Mutations in a minibinder against a BlaI/MecI/CopY family regulator

The target is a BlaI/MecI/CopY family transcriptional regulator from Oscillospiraceae, or possibly one domain of it.

Target sequence: MNRLSDSEFTIMQEIWSRSGPVTAGGLVEAFSERRGWKIQTVSTFLTRLVDKGMLTCEKHGGQNLYRVAVSEADYRAGETRDFLREVHGGSVQSFFAALGSPGSLSGAEIEELRRWLDGEGTK

Starting binder sequence: SEEKVQEVASEAYGELLQAMIEIIKEAKDLDEAQERFDEAYDVVKAKAMEQVKDESDEDKEELLRKVQRGKSVFGNILEFIFKRREAANQ

Structure prediction before any mutation:
Amino acid sequence: MNRLSDSEFTIMQEIWSRSGPVTAGGLVEAFSERRGWKIQTVSTFLTRLVDKGMLTCEKHGGQNLYRVAVSEADYRAGETRDFLREVHGGSVQSFFAALGSPGSLSGAEIEELRRWLDGEGTK
Amino acid sequence: SEEKVQEVASEAYGELLQAMIEIIKEAKDLDEAQERFDEAYDVVKAKAMEQVKDESDEDKEELLRKVQRGKSVFGNILEFIFKRREAANQ
Repeated sequence: MNRLSDSEFTIMQEIWSRSGPVTAGGLVEAFSERRGWKIQTVSTFLTRLVDKGMLTCEKHGGQNLYRVAVSEADYRAGETRDFLREVHGGSVQSFFAALGSPGSLSGAEIEELRRWLDGEGTK
Repeated sequence: SEEKVQEVASEAYGELLQAMIEIIKEAKDLDEAQERFDEAYDVVKAKAMEQVKDESDEDKEELLRKVQRGKSVFGNILEFIFKRREAANQ
């Protein structure tokens, strides 16, 4: 799975905060003052995000319309799972053993966390 | 060296994990948890980067990427936990 660059993650955070499909033009206002990004720069990032599977793209009315393919929650769960797999030899169970020390997490909390990490990685 | 970077990263991950566990026990809400974790991260990052100050720029960049990834992962877990606790209190 391709991890997002800092710039790519910044754009995804803006897109995830919106409640529908986006265009490069609609995004450029969020970034022109903060980052100095012009519409061509934003369009290039959007193309990369489609290539990475984070967005889908459809042409509508002569312009590209981008939709979220991977939710923020799913991305964060996958990033966390990939890290634990790499650091703990592909086993999240050893990680949960460390978390199960007395006084840290309830059994219910551990079960919800396990479900989040395991269930959201299947698409 | 790659071996030095891995050793320092492994120590940093352990320190971030310990900080997360203490925050889970002690913080009252997500805002406090995030503030405390950001502070712990700054300390862990500074310590890690000092340990590789004499390494190549490539190795320093690799360590920084690893430590930043650890912050992101443990931060995701903290956010998940405290958002669920806040929902359960409503």

All structures and outcomes described here are a model's predictions, and none comes from an experiment.

1. How does the starting binder respond to I24G in helix 1 together with R69K and N76Q in helix 3? Prediction: The mutant is inferior by the score, so the start remains the running best. Originally, I24 rests against target S104 and L105, R69 forms a salt bridge with target E86, and N76 hydrogen-bonds to target R76, E79 and T80. The mutant cannot be placed reliably, so its contacts are unknown. Glycine removes a packing side chain and the other mutations alter the reach of polar groups, so any of them could contribute.

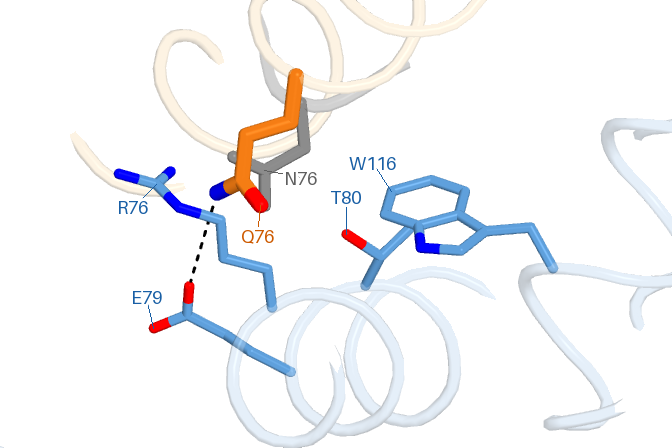
Binder N76Q beside target R76, E79, T80 and W116, with the old side chain gray, the new one orange and target residues blue. Here and below, any dashes link polar atoms that lie close in one sampled model; the text counts only contacts that most of the models share.

2. What happens when the binder takes I21V, R69Q and E79P? Prediction: The modelled interface deteriorates, and the mutations are dropped. Binder I21 in helix 1 and binder E79 in helix 3 only graze the target, whereas R69 lies against target R3 and F83 and pairs with E86. No dependable binding arrangement emerges for the mutant. Glutamine cannot keep the salt bridge and proline tends to disrupt a helix, but their effects are not separated here.

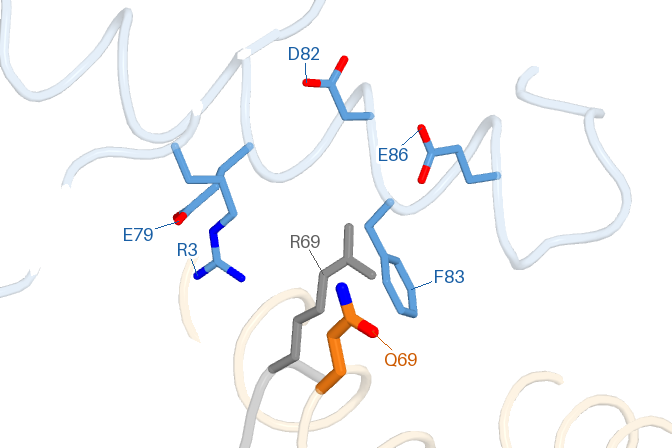
Binder R69Q with target R3, E79, D82, F83 and E86.

3. What do F80M and R85K, both in binder helix 3, do to the design? Prediction: This pair is inferior by the score and is set aside. In the running best, F80 sits against target E112, L113 and W116, and R85 makes a salt bridge with target E109. The mutant's position on the target is uncertain. Hydrophobic character and charge are preserved, which suggests that the shape of one or both side chains matters.

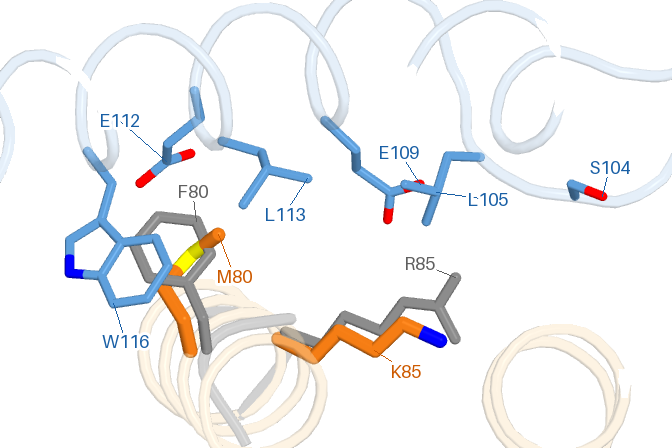
Binder F80M and R85K near target E109, E112, L113 and W116.

4. How does S72R, in binder helix 3, compare with the start? Prediction: The modelled interface improves, and this mutant becomes the running best. Serine offers a hydrogen bond to target E79. Arginine forms a salt bridge with that glutamate and packs against both it and target F9, while binder F74 gains contact with target F83. A long, positive side chain appears to suit a site where an acid lies near an aromatic ring.

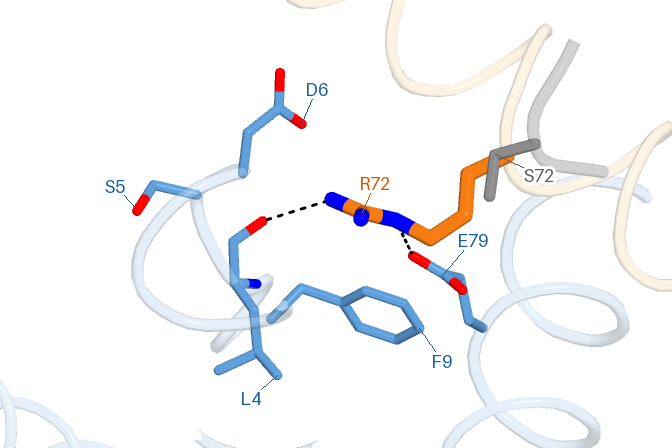
Binder S72R with target L4, D6, F9 and E79.

5. What follows from Y13M and I24F in binder helix 1, combined with I77K in helix 3? Prediction: The result is far inferior by the score and is not kept. Beforehand, Y13 touches target F83 and V87, I24 meets target S104 and L105, and I77 nestles among target T80, F95 and L113. The model gives no trustworthy placement afterwards. Putting a lysine charge into that largely nonpolar patch is a plausible cause, although the other mutations may share the blame.

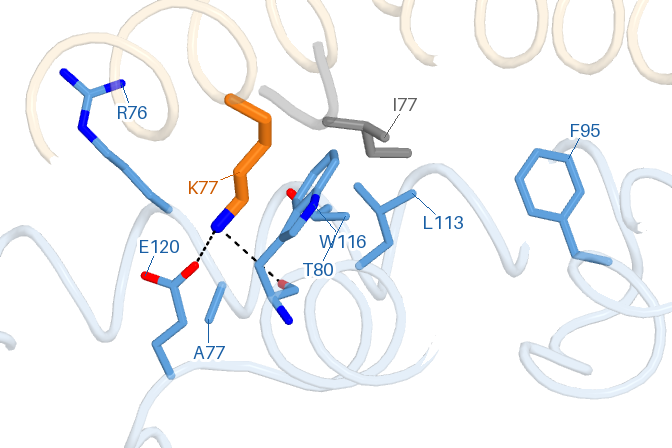
Binder I77K among target T80, F95, L113 and W116.

6. What is the effect of L17F alone, in binder helix 1? Prediction: The score is essentially unchanged, and the running best keeps leucine. L17 contacts target F95, and the larger phenylalanine also reaches target A98 and L99. Elsewhere, binder V73 loses contact with target E79. The site seems to have room for a ring, but the wider contact brings no net benefit.

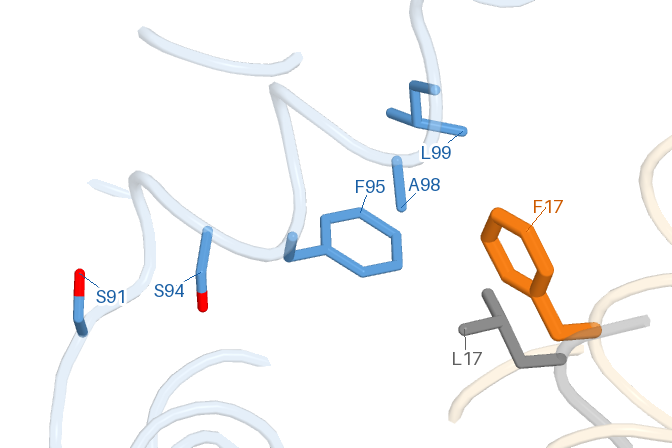
Binder L17F beside target F95, A98 and L99.

7. How does the binder fare with Q68K and F74Y in helix 3? Prediction: It is superior by the score, and both mutations join S72R in the running best. Q68 has no consistent partner, whereas lysine forms a salt bridge with target D6. Tyrosine keeps the ring contact with target F83 and adds a hydrogen bond to target H88, presumably through its hydroxyl. Binder V73 loses its contact with target E79. Either new polar interaction could help, and this mutant alone cannot divide the credit.

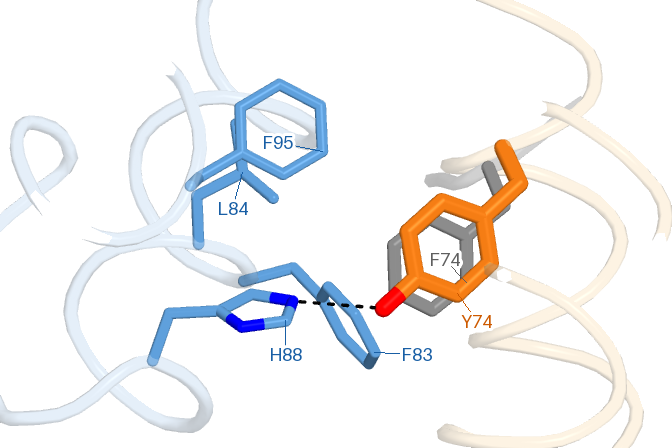
Binder F74Y with target F83, L84, H88 and F95.

8. Where do R69Q, V73L and I77W, all in binder helix 3, leave the design? Prediction: The modelled interface deteriorates sharply, and the running best stands. There, R69 pairs with target E86, V73 fits against target T80 and F83, and I77 meets target T80, F95 and L113. The mutant has no reliable docking from which to read contacts. Enlarging both hydrophobic residues may crowd the surface around target T80, and removing the arginine's charge may add to the cost.

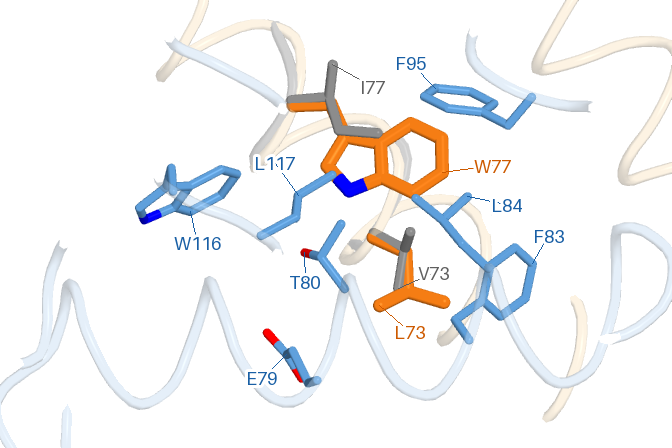
Binder I77W and V73L, laid onto the earlier design's pose, with target T80, F83, F95 and W116.

9. What comes of combining L17Y in binder helix 1 with R72M and F80Y in helix 3? Prediction: The combination is inferior by the score and is discarded. Both tyrosines keep the earlier packing, with Y17 adding a hydrogen bond to the backbone of target F95 and Y80 to that of target E112. M72 still touches target E79 but gives up the salt bridge and the contact with target F9. Binder N76 also loses its hydrogen bond to target E79. The losses around this glutamate may outweigh the new bonds, though no mutation is isolated.

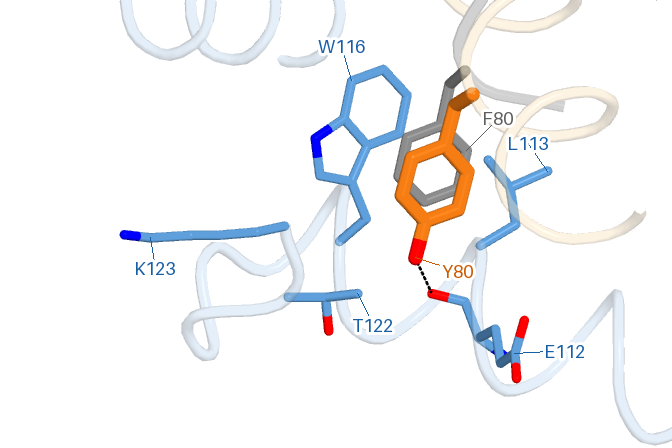
Binder F80Y near target E112, L113 and W116.

10. Does Y74I, in binder helix 3, change the design's standing? Prediction: The modelled interface deteriorates, so tyrosine stays. Isoleucine still lies against target F83 but cannot hydrogen-bond to target H88, and renewed contact between binder V73 and target E79 does not compensate. Hydrophobic contact alone seems to achieve less here. Since ring and hydroxyl disappear together, the loss cannot be assigned to the hydrogen bond only.

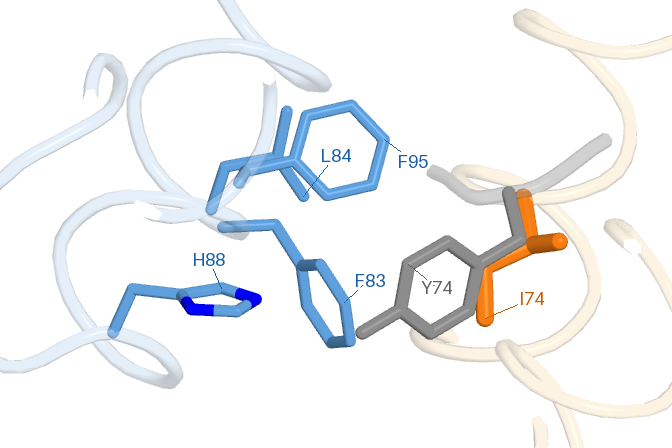
Binder Y74I with target F83, L84, H88 and F95.

11. What does R72A do in binder helix 3? Prediction: By the score, alanine is inferior, and arginine is retained. The short side chain has no lasting contact with the target, so the packing against target F9 and the salt bridge with target E79 vanish. Binder N76 again loses its hydrogen bond to target E79, as in the mutant containing R72M. This suggests that R72 also helps hold the glutamate where N76 can reach it.

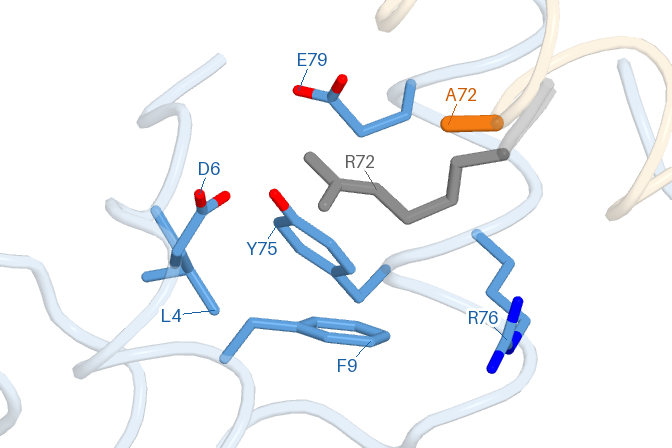
Binder R72A with target F9, Y75, R76 and E79.

12. How does F80P, in binder helix 3, measure against the running best? Prediction: The modelled interface deteriorates, and phenylalanine stays. F80 spans target E112, L113 and W116, while proline reaches only W116. The hydrogen bond from binder N76 to target E79 is lost too. Reduced packing is a likely cause, and proline, which lacks a backbone amide hydrogen, may also distort the helix near N76.

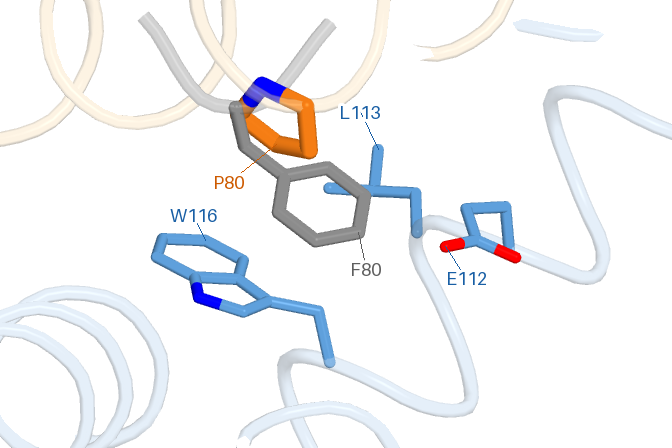
Binder F80P beside target E112, L113 and W116.

13. What is the outcome of K4L and I24L in binder helix 1 with V73A in helix 3? Prediction: The mutant is superior by the score and becomes the running best. Position 4 has no stable target contact before or after. L24 meets target S104 and L105 just as isoleucine does, and A73 keeps valine's partners, target T80 and F83. Binder I81 gains contact with target E109. Such similar contacts do not explain the improvement or single out a mutation.

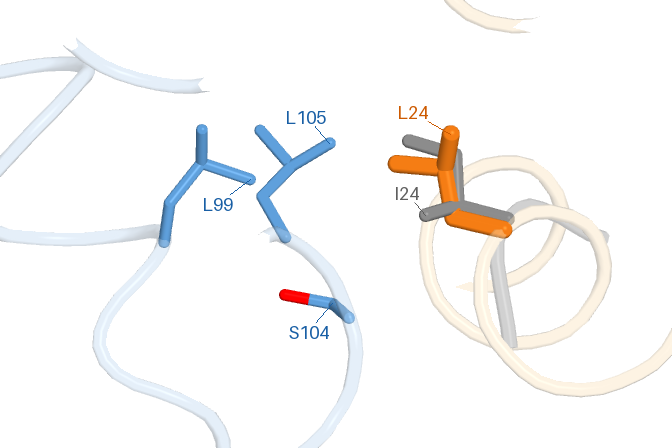
Binder I24L with target L99, S104 and L105.

14. What happens with I81K, in binder helix 3? Prediction: Lysine is inferior by the score and is not adopted. I81 leans on target L105 and E109, while K81 keeps the L105 contact and forms a salt bridge with E109. However, binder R85 loses its packing against target E109 and its hydrogen bond to the backbone of target S104. The lysine may compete with R85, so that a new salt bridge comes at a neighbour's expense.

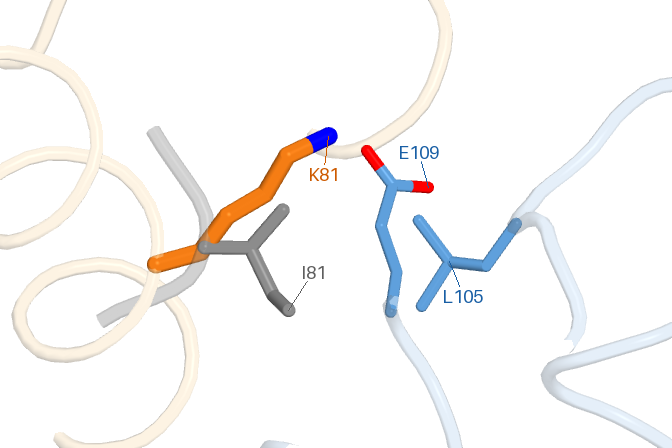
Binder I81K beside target L105 and E109.

15. How does the design respond to I77N, in binder helix 3? Prediction: Its modelled interface deteriorates, and isoleucine remains. Asparagine holds on to target L113 but no longer touches target T80 or F95. Farther away, binder K68 loses its salt bridge with target D6, and binder R69 its contact with target R3. A polar amide probably matches this nonpolar patch poorly, and the distant losses may reflect a shift in how the helix sits.

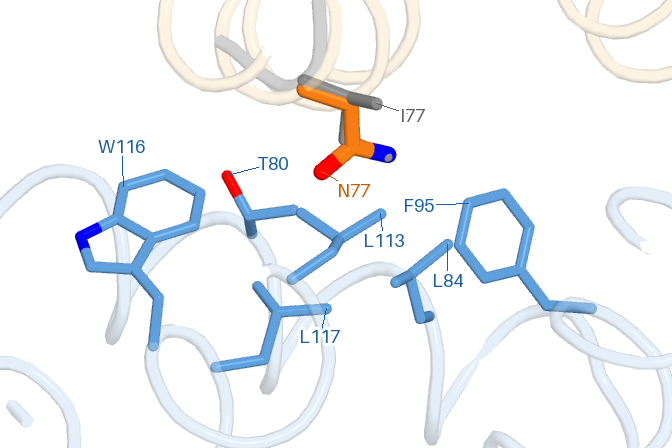
Binder I77N among target T80, F95, L113 and W116.

16. What does L24F do in binder helix 1? Prediction: The mutant is about level by the score, so the running best keeps leucine. Phenylalanine preserves the contacts with target S104 and L105 and extends to target L99, while binder I21 picks up target A98. As at position 17, an aromatic ring seems to fit without offering a clear advantage.

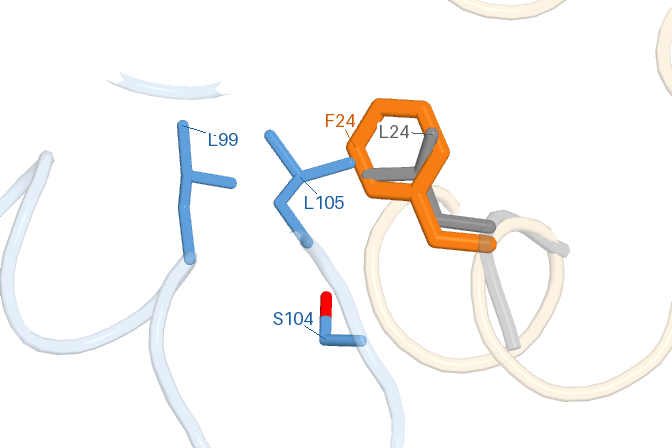
Binder L24F with target L99, S104 and L105.

The overall best is mutant 13, which carries K4L, I24L, Q68K, S72R, V73A and F74Y. It is far superior to the start by the score, and its interface is predicted with confidence.

Final binder sequence: SEELVQEVASEAYGELLQAMIEILKEAKDLDEAQERFDEAYDVVKAKAMEQVKDESDEDKEELLRKVKRGKRAYGNILEFIFKRREAANQ

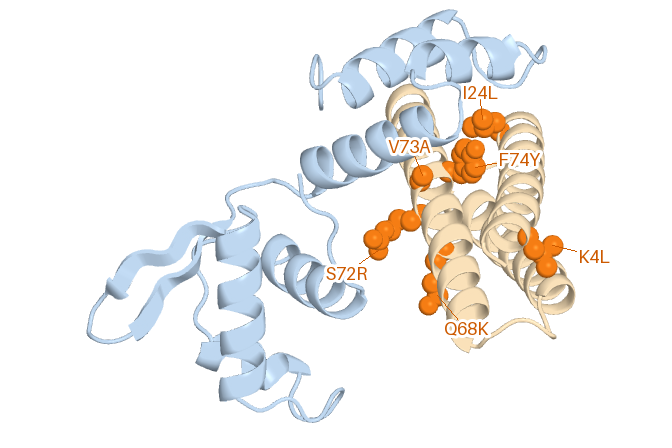
The whole final complex, with the target pale blue, the binder pale orange and side chains that differ from the start as orange spheres.

The predictions favor a binder whose helix 3 combines hydrophobic packing with well-placed polar groups. For packing, they favor isoleucine at 77 against target T80, F95 and L113, phenylalanine at 80 against target L113 and W116, and tyrosine at 74, which meets target F83 and bonds to H88. Alanine suffices at 73 in the final combination. Helix 1 adds packing from Y13, L17, M20, I21, L24 and K25, and positions 17 and 24 accept leucine or phenylalanine about equally.

Around this core, the predictions favor positive side chains facing the target's acids. The clearest case is R72 with target E79, beside the hydrogen bonds of binder N76. Binder K68, R69, R84 and R85 pair with target D6, E86, E112 and E109 respectively, though none is tested alone. The changes to avoid are a polar residue at 77, proline at 80, isoleucine at 74, lysine at 81 and loss of the arginine at 72. Extra bulk at 73 and 77 is also suspect, although that evidence comes only from a combined mutant.